# Stepwise edits to a minibinder for an aminoglycoside acetyltransferase

The target was aminoglycoside N(6')-acetyltransferase type 1 from Phycisphaerae.

Target sequence: MNIQPYTPTHRAAWLTMRGALYEEEDLNHLDDEIEEITTTGKINGQPYACLLAIDEDERAIGFIELSLRSTAEECTSSPVVYVEGWYVQPDARQRGVGRALMNAACDWGRERGCTEMGSDTQHFNTLSYKAHLAIGFEDAGLVRHFRRSI

Starting binder sequence: GVSRAMGLLMKLNDDQRDDFFREAAQRLGDDPPFQAFQRNHRYARERQFSRGQMRLAYRQHLKAMEESDDPGLLDRFLEELESFAARVAAAAR

Predicted complex (target, then binder):
């Protein structure tokens, strides 16, 4: 399993996984965002990237979407690398794919001057909460915002 | 419906969404599902939600409008949103 930046070969897989994460039936607006990200490196002027987890069969089995924010809730430094979306295919879970994606995201942030990473989840999402703690995030309060030194 | 509104909302930046909800309230401000949505948007903005969490929250409220006792509510919301988004696009060029 290898973590790498997005390439056009994996556009369809990334789009399908975005649809699954966000529970969207009509993928057109999600694909429009992929076009903006891949052509500009930004969403709404904010630096934005996707890293993909690729298995030994060259299939995309997870992704992490990242932005650079000048400020982030519960973070004290600037800039902060922020997790905007994080997904692993159900049949690839429990293989360390999520952790590998997050480690690569930390590297992406460090290369851009970050010393903190932020993330969030809805406060009732216990599975996401446990996954964040397992990889080194700290619980920063209600509305589950996470931070990690990197 | 819901997907079209989501796409338009996510294309706007945070300040533009603030403006949209303020303008839409002139027509929709007395509708409880709209009021709940506007409150959630303010909370999501204040707590700097990720785009992923923002999508999940907005989808919840759009579906609540679609499934409300007022069968035209989502359509009126979308009408306001399309008008606003068109004005934003024309201004940005």
């Amino acid at each position: 399993m290898n973590i790498q930046p997005y390439t056009p070969t994996h556009r369809a897989a990334w789009l399908t996984m975005r649809g699954a994460l966000y529970e969207e039936e009509d993928l057109n607006h999600l694909d429009d965002e992929i076009e903006e990200i891949t052509t500009t490196g930004k969403i709404n002027g904010q630096p934005y990237a996707c890293l993909l987890a690729i298995d030994e069969d060259e299939r995309a089995i997870g992704f992490i979407e990242l932005s650079l924010r000048s400020t982030a809730e519960e973070c004290t430094s600037s800039p902060v690398v922020y997790v905007e979306g994080w997904y692993v295919q159900p049949d690839a879970r429990q293989r360390g794919v999520g952790r590998a994606l997050m480690n690569a995201a930390c590297d992406w942030g460090r290369e851009r001057g970050c010393t903190e990473m932020g993330s969030d989840t809805q406060h009732f999402n216990t599975l996401s909460y446990k996954a964040h703690l397992a990889i080194g995030f700290e619980d920063a309060g209600l509305v589950r915002h996470f931070r990690r030194s990197i | 419906g819901v997907s079209r509104a989501m796409g338009l909302l996510m294309k706007l930046n945070d300040d533009q969404r603030d403006d949209f909800f303020r303008e839409a309230a002139q027509r929709l401000g007395d509708d409880p599902p709209f009021q709940a949505f506007q409150r959630n948007h303010r909370y999501a903005r204040e707590r700097q939600f990720s785009r992923g969490q923002m999508r999940l929250a907005y989808r919840q409220h759009l579906k609540a409008m679609e499934e409300s006792d007022d069968p035209g509510l989502l359509d009126r919301f979308l009408e306001e949103l399309e008008s606003f988004a068109a004005r934003v696009a024309a201004a940005a060029r």

All structures and effects on binding described here were computational predictions, not measurements.

## Step 1: Gln53Arg

The binder received the edit Gln53Arg, and the predicted outcome was a large decline in binding. Gln53, in the binder's fourth helix, had packed against target Asp120 and Thr121 and hydrogen-bonded to the Gln122 backbone. The variant could not be placed reliably on the target. A longer, charged side chain may not have fitted this site, and the starting design remained the current lead.

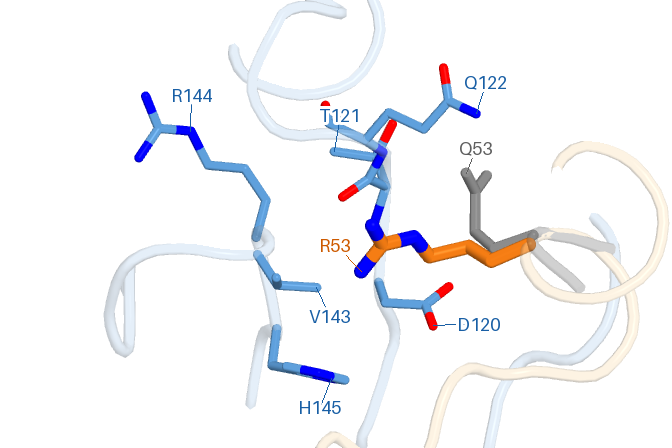
Gln53Arg, laid onto the earlier pose near target Asp120, Thr121 and Gln122, with the old side chain gray, the new one orange and target residues blue. The close-ups each come from a single predicted structure, whose polar contacts are dashed; the discussion ignores those that don't recur across predictions.

## Step 2: Arg47Lys, Ser50His and Arg55Val

With Arg47Lys, Ser50His and Arg55Val together, the complex was predicted to form far less readily. In the binder's third helix, Arg47 had made a salt bridge to target Glu73. Loop residue Ser50 had hydrogen-bonded to target Asp120, and Arg55, in the fourth helix, had paired with target Glu33. No dependable binding position emerged, so the loss could not be traced to one edit. All three were dropped.

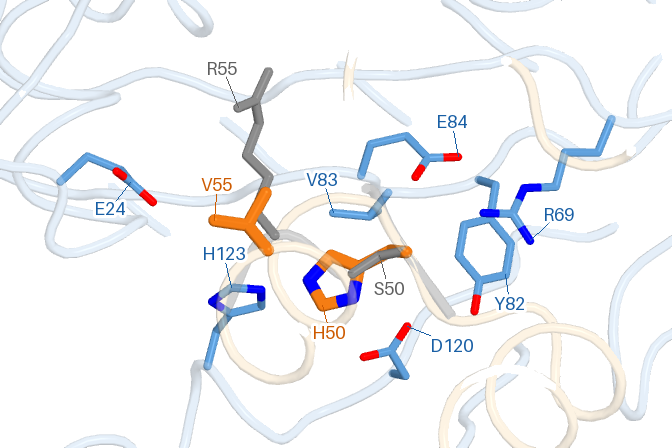
Ser50His and Arg55Val, with target residues including Glu24, Tyr82, Glu84 and Asp120.

## Step 3: Tyr43Phe

Tyr43Phe left predicted binding about as it was. Removing the hydroxyl from this third-helix residue moved its packing from target Val143 to Ala140 and Gly141 in the same loop. The hydroxyl appeared dispensable, but the current lead kept tyrosine.

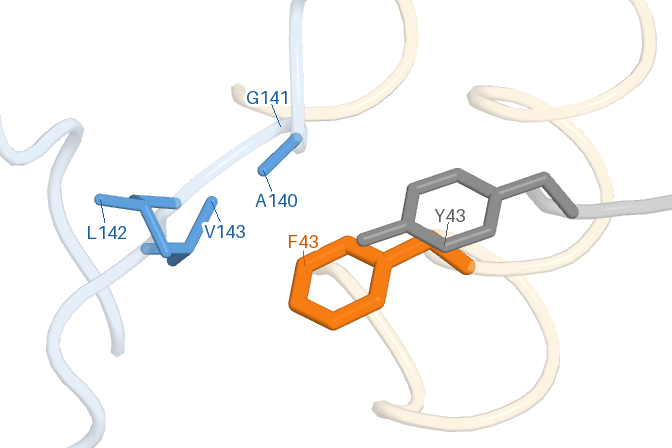
Tyr43Phe beside target Ala140, Gly141 and Val143.

## Step 4: Met6Arg

Against the current lead, Met6Arg likely won on binding. Met6, in the binder's first helix, had only packed against target His29. Arginine formed a salt bridge with target Glu24 and hydrogen bonds to the backbone of Tyr22 and Glu23. A positive hydrogen-bond donor probably suited this acidic stretch well enough to outweigh the lost packing of binder Ser3 on target Asp26. The edit was carried forward.

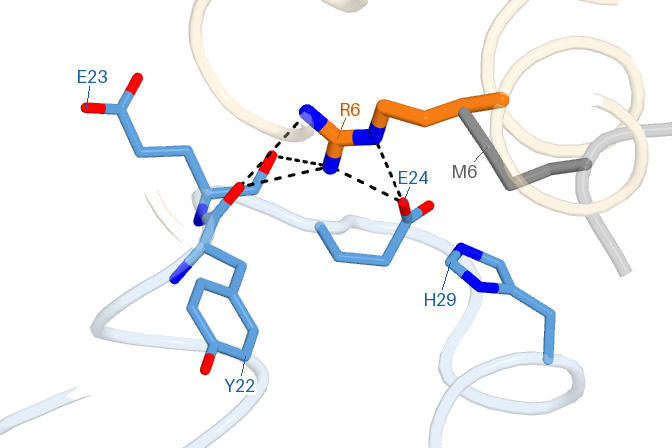
Met6Arg with target Tyr22, Glu23, Glu24 and His29.

## Step 5: Gln53Arg with Arg6 in place

Gln53Arg, made on the new lead, was flagged for a large fall in predicted affinity. In place of glutamine's contacts with target residues 120 to 122, arginine packed against target Tyr22 and formed salt bridges with Glu84 and Asp120. However, it also lay near the positive target Arg69, and the binder shifted. Binder Arg47 lost its backbone hydrogen bond to target His145, and binder Phe49 left target Val143. The new salt bridges apparently did not repay that disruption, and the edit was discarded.

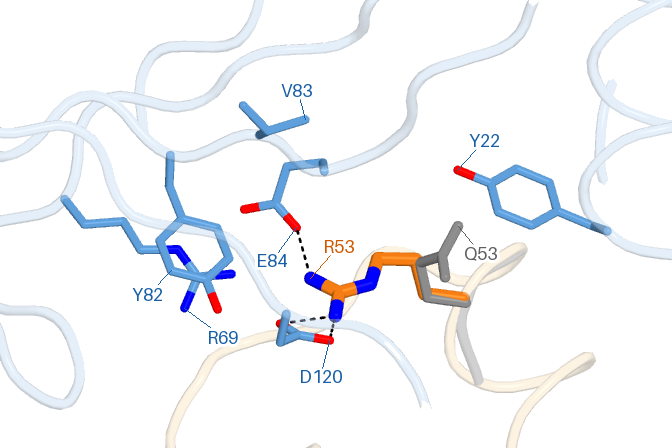
Gln53Arg among target Tyr22, Arg69, Glu84 and Asp120, with the old binder laid onto the new pose.

## Step 6: Arg51Asn

The Arg51Asn variant was compared with the current lead, and its predicted binding was judged worse. Arg51, at the start of the fourth helix, had formed a salt bridge with target Glu33 and packed against Ile43, Tyr48 and Glu84. Asparagine kept only the packing and backbone hydrogen bond with Glu84. It probably lacked both the reach and the charge for this site, so arginine stayed.

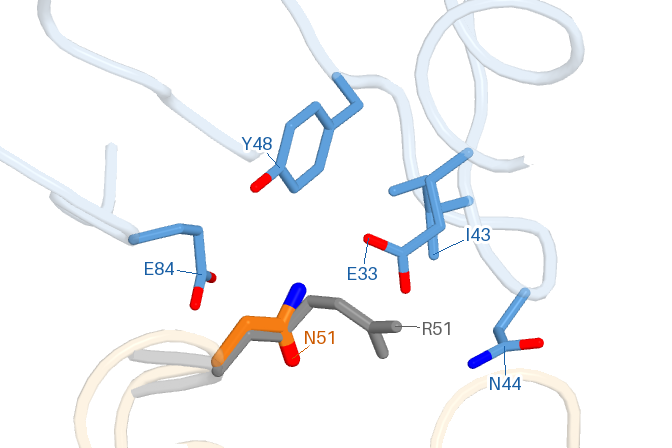
Arg51Asn with target Glu33, Ile43, Tyr48 and Glu84.

## Step 7: Arg55His

The next edit was Arg55His, and the predicted outcome was an improvement in binding. Arg55 had paired with target Glu33, but at the price of sitting near target Arg18. Histidine, which is usually neutral, kept the packing on target Tyr22 and hydrogen-bonded to Glu33, plausibly relieving repulsion while preserving both partners. Binder Ser3 and Arg6 also gained packing on target Asp26 and Glu24, respectively. His55 joined Arg6 in the current lead.

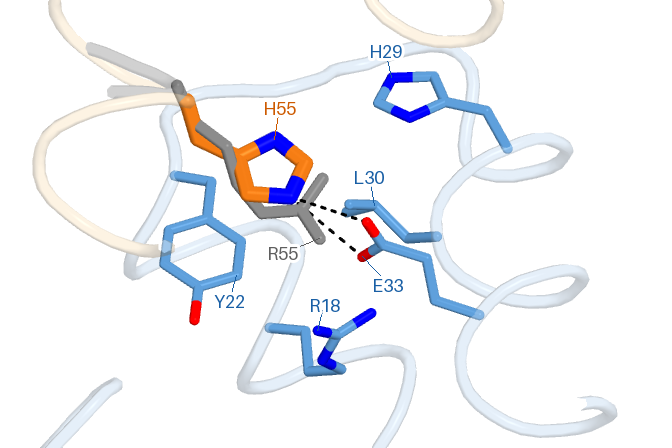
Arg55His with target Arg18, Tyr22 and Glu33.

## Step 8: Leu12Phe, Gln53Arg and Ala57Met

When the binder carried Leu12Phe, Gln53Arg and Ala57Met, the complex was expected to form much less readily. Loop residue 12 lost its backbone hydrogen bond to target Asn44. In the fourth helix, Ala57 had grazed target Gln122, whereas methionine made no lasting contact. Arg53 again bridged to target Glu84 and Asp120 beside Arg69, and the binder sat differently on the target. Its earlier results made Arg53 the likeliest cause, although it was not isolated here. None of the edits was kept.

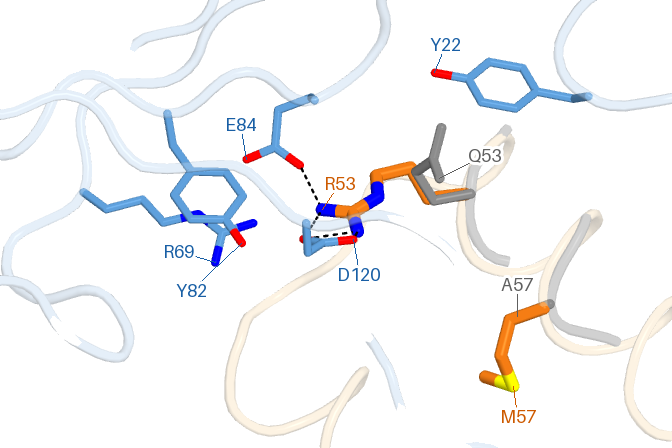
Gln53Arg and Ala57Met with target Tyr22, Arg69, Glu84 and Asp120, the old binder laid onto the new pose.

## Step 9: Leu12Phe, Gln53Arg and Phe84His

Together, Leu12Phe, Gln53Arg and Phe84His greatly weakened predicted binding. Binder position 84, in the fifth helix, made no consistent target contact as either residue. Phe12 again lacked the bond to target Asn44, and Arg53 made the same contacts as in step 8. The binder shifted, losing interactions with target Glu24, Glu138 and Ala140. Suspicion again fell on Arg53, and the current lead was unchanged.

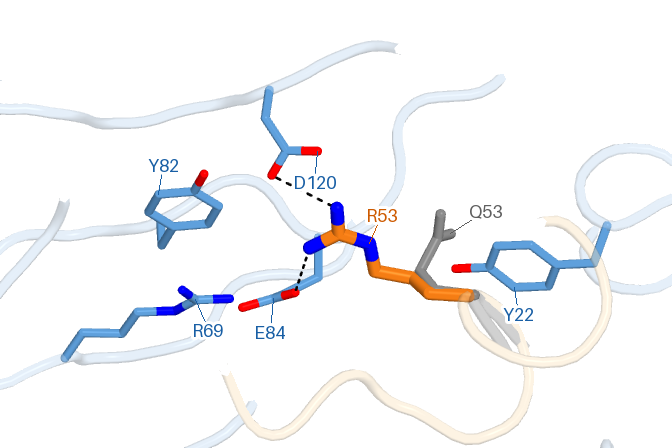
Gln53Arg with target Tyr22, Arg69, Glu84 and Asp120, the old binder laid onto the new pose.

## Step 10: Tyr43Glu, Phe49Ile and Phe84His

Against the current lead, the combination of Tyr43Glu, Phe49Ile and Phe84His likely came out ahead on binding. Tyr43 had packed on target Ala140 and Gly141 and hydrogen-bonded to the Gly141 backbone, while glutamate only brushed Ala140. In the binder's loop, Ile49 preserved phenylalanine's packing on target Val143 and its backbone bond to Arg69. His84 stayed off the interface.

Binder Gln48 gained a backbone hydrogen bond to target Tyr82, but Gln53 and Leu56 each lost some packing. These contacts did not clearly explain the gain, and no single edit could be credited. All three were carried forward.

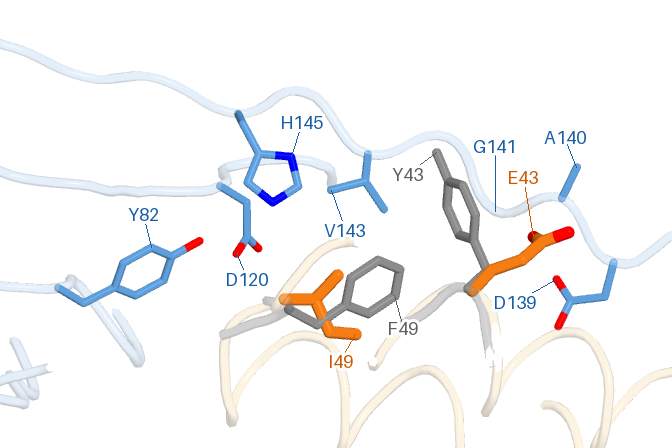
Phe49Ile and Tyr43Glu, with target residues including Tyr82, Ala140, Gly141 and Val143.

## Step 11: Gln48Met, Arg51Tyr and Arg59Leu

The set Gln48Met, Arg51Tyr and Arg59Leu registered a drop in predicted affinity. Loop residue Gln48 had hydrogen-bonded to target Arg69, Thr71, Glu73 and Tyr82, and methionine retained only the backbone bond to Arg69. Tyr51 reduced the salt bridge with target Glu33 to a hydrogen bond and lost the packing on Tyr48. In the fourth helix, Leu59 still packed on target Glu23 but gave up arginine's salt bridge and hydrogen bond. Each edit removed polar interactions, so any could have contributed, and the set was rejected.

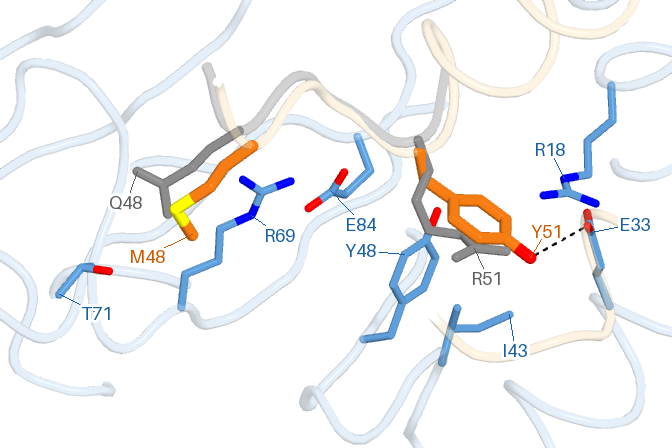
Arg51Tyr and Gln48Met, with target residues including Glu33, Tyr48, Arg69 and Thr71.

## Step 12: Arg39Tyr, Arg47Phe and Arg59Lys

A variant with Arg39Tyr, Arg47Phe and Arg59Lys was judged worse than the current lead in predicted binding. In the third helix, position 39 exchanged a marginal contact with target Glu138 for packing on His145. Phe47 packed on target Glu73 and Val143 but lacked arginine's backbone bond to His145. Lys59 kept the salt bridge and hydrogen bond to target Glu23, though not the packing. The added aromatic contacts may not have offset these losses, and the edits were dropped.

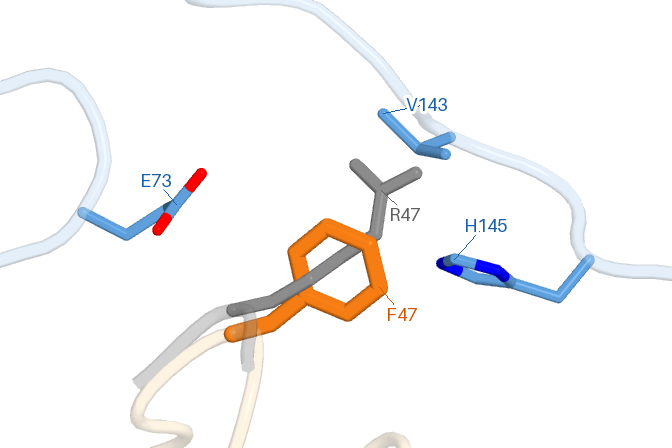
Arg47Phe with target Glu73, Val143 and His145.

## Step 13: Arg39Trp, Glu43Asp and Arg59Gln

Arg39Trp, Glu43Asp and Arg59Gln were introduced together, and the predicted result was a decline in binding. Trp39 and Asp43 both packed on target His145, with Asp43 adding a hydrogen bond, where their predecessors had made only light contacts. Gln59 kept the bond to the target Glu23 backbone but lost the salt bridge and packing. Binder Gln48 also lost contacts with target Ala72, Glu73 and Tyr82. Either set of losses could have outweighed the gains, and the current lead stood.

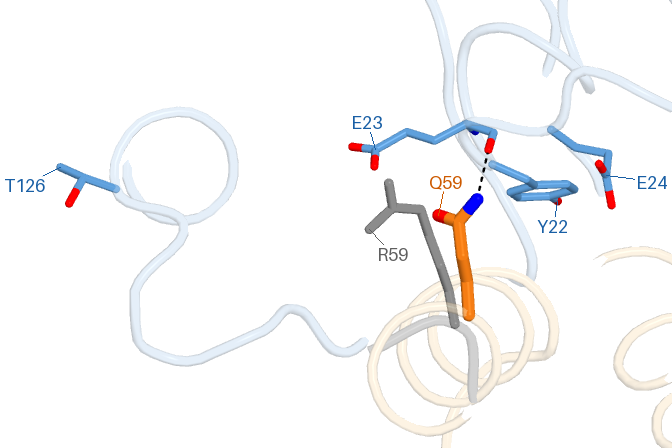
Arg59Gln with target Tyr22, Glu23, Glu24 and Thr126.

## Step 14: Ser50Arg

With Ser50Arg, the complex was predicted to form far less readily. Serine had rested against target Glu84 and hydrogen-bonded to the Asp120 side chain. Arginine packed on target Tyr82, Glu84 and Asp120, but made no salt bridge, and its side chain bonded to the Asp120 backbone instead. The binder shifted, and neighboring Gln48 lost its hydrogen bonds to target Thr71. The site seemed too tight for a large residue, as His50 in step 2 may also have reflected. Serine was retained.

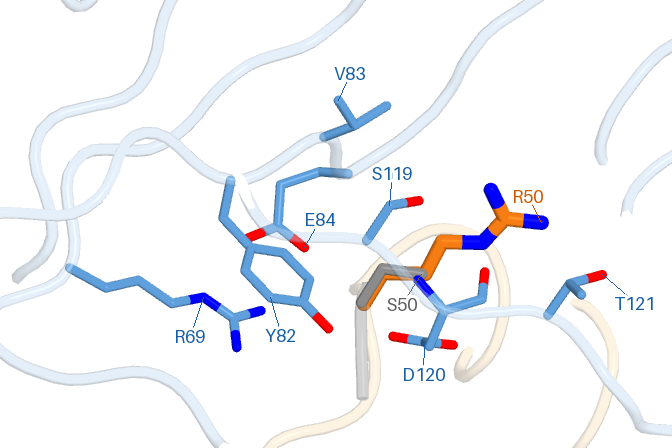
Ser50Arg, with target residues including Tyr82, Glu84 and Asp120.

## Step 15: Asn13Met

Asn13Met left predicted binding essentially unchanged. This binder loop residue went from grazing target Asn44 to packing against it. Binder Asp14 gained hydrogen bonds to Asn44 while Leu12 lost its own, which suggested a roughly even exchange. The edit was not adopted.

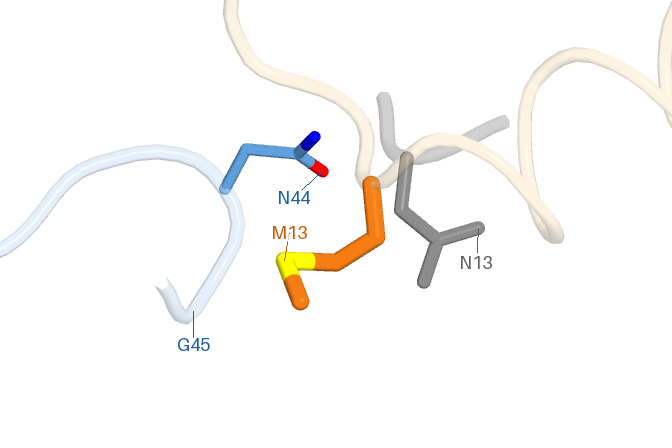
Asn13Met beside target Asn44 and Gly45.

## Final design and what the predictions favored

The best design came from step 10 and carried Met6Arg, Tyr43Glu, Phe49Ile, Arg55His and Phe84His. It was predicted to bind far better than the starting design, with a confidently modelled interface.

Final binder sequence: GVSRARGLLMKLNDDQRDDFFREAAQRLGDDPPFQAFQRNHREARERQISRGQMHLAYRQHLKAMEESDDPGLLDRFLEELESHAARVAAAAR

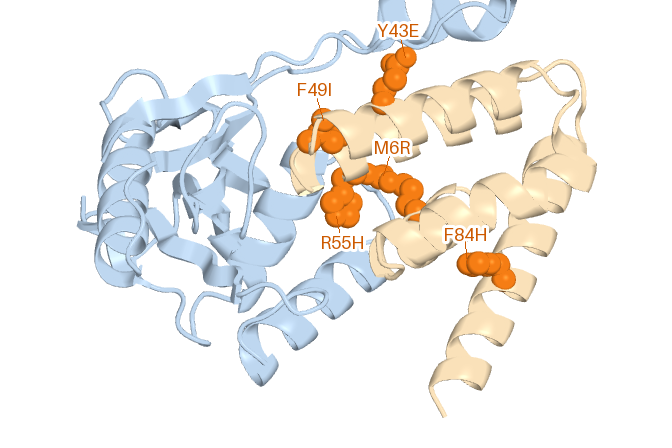
The final complex, with the target pale blue, the binder pale orange and side chains that differ from the start as orange spheres.

Binder residues 47 to 52 formed the center of the interface, making backbone hydrogen bonds to target His145, Arg69, Tyr82, Asp120 and Glu84. The predictions favored a small hydrogen-bonding residue at 50 and were consistent with polar glutamine at 48 and a hydrophobic residue at 49, against target Val143. Further along, binder Gln60, His61, Ala64 and Glu67 met the target helix bearing Tyr129, Lys130 and Leu133, but no edit tested them.

Positive charge was favored at particular acidic sites: binder Arg6 at target Glu24 and binder Arg51 at target Glu33. Arg59 at target Glu23 probably belonged with them, although it was replaced only alongside other edits. At binder position 55, near target Arg18, histidine was preferred to arginine. Positions 13 and 43 appeared more tolerant.

Above all, the predictions argued against arginine at binder positions 50 and 53. Despite the nearby target Glu84 and Asp120, it disturbed the binder's placement, and the contacts it gained did not make up for the change.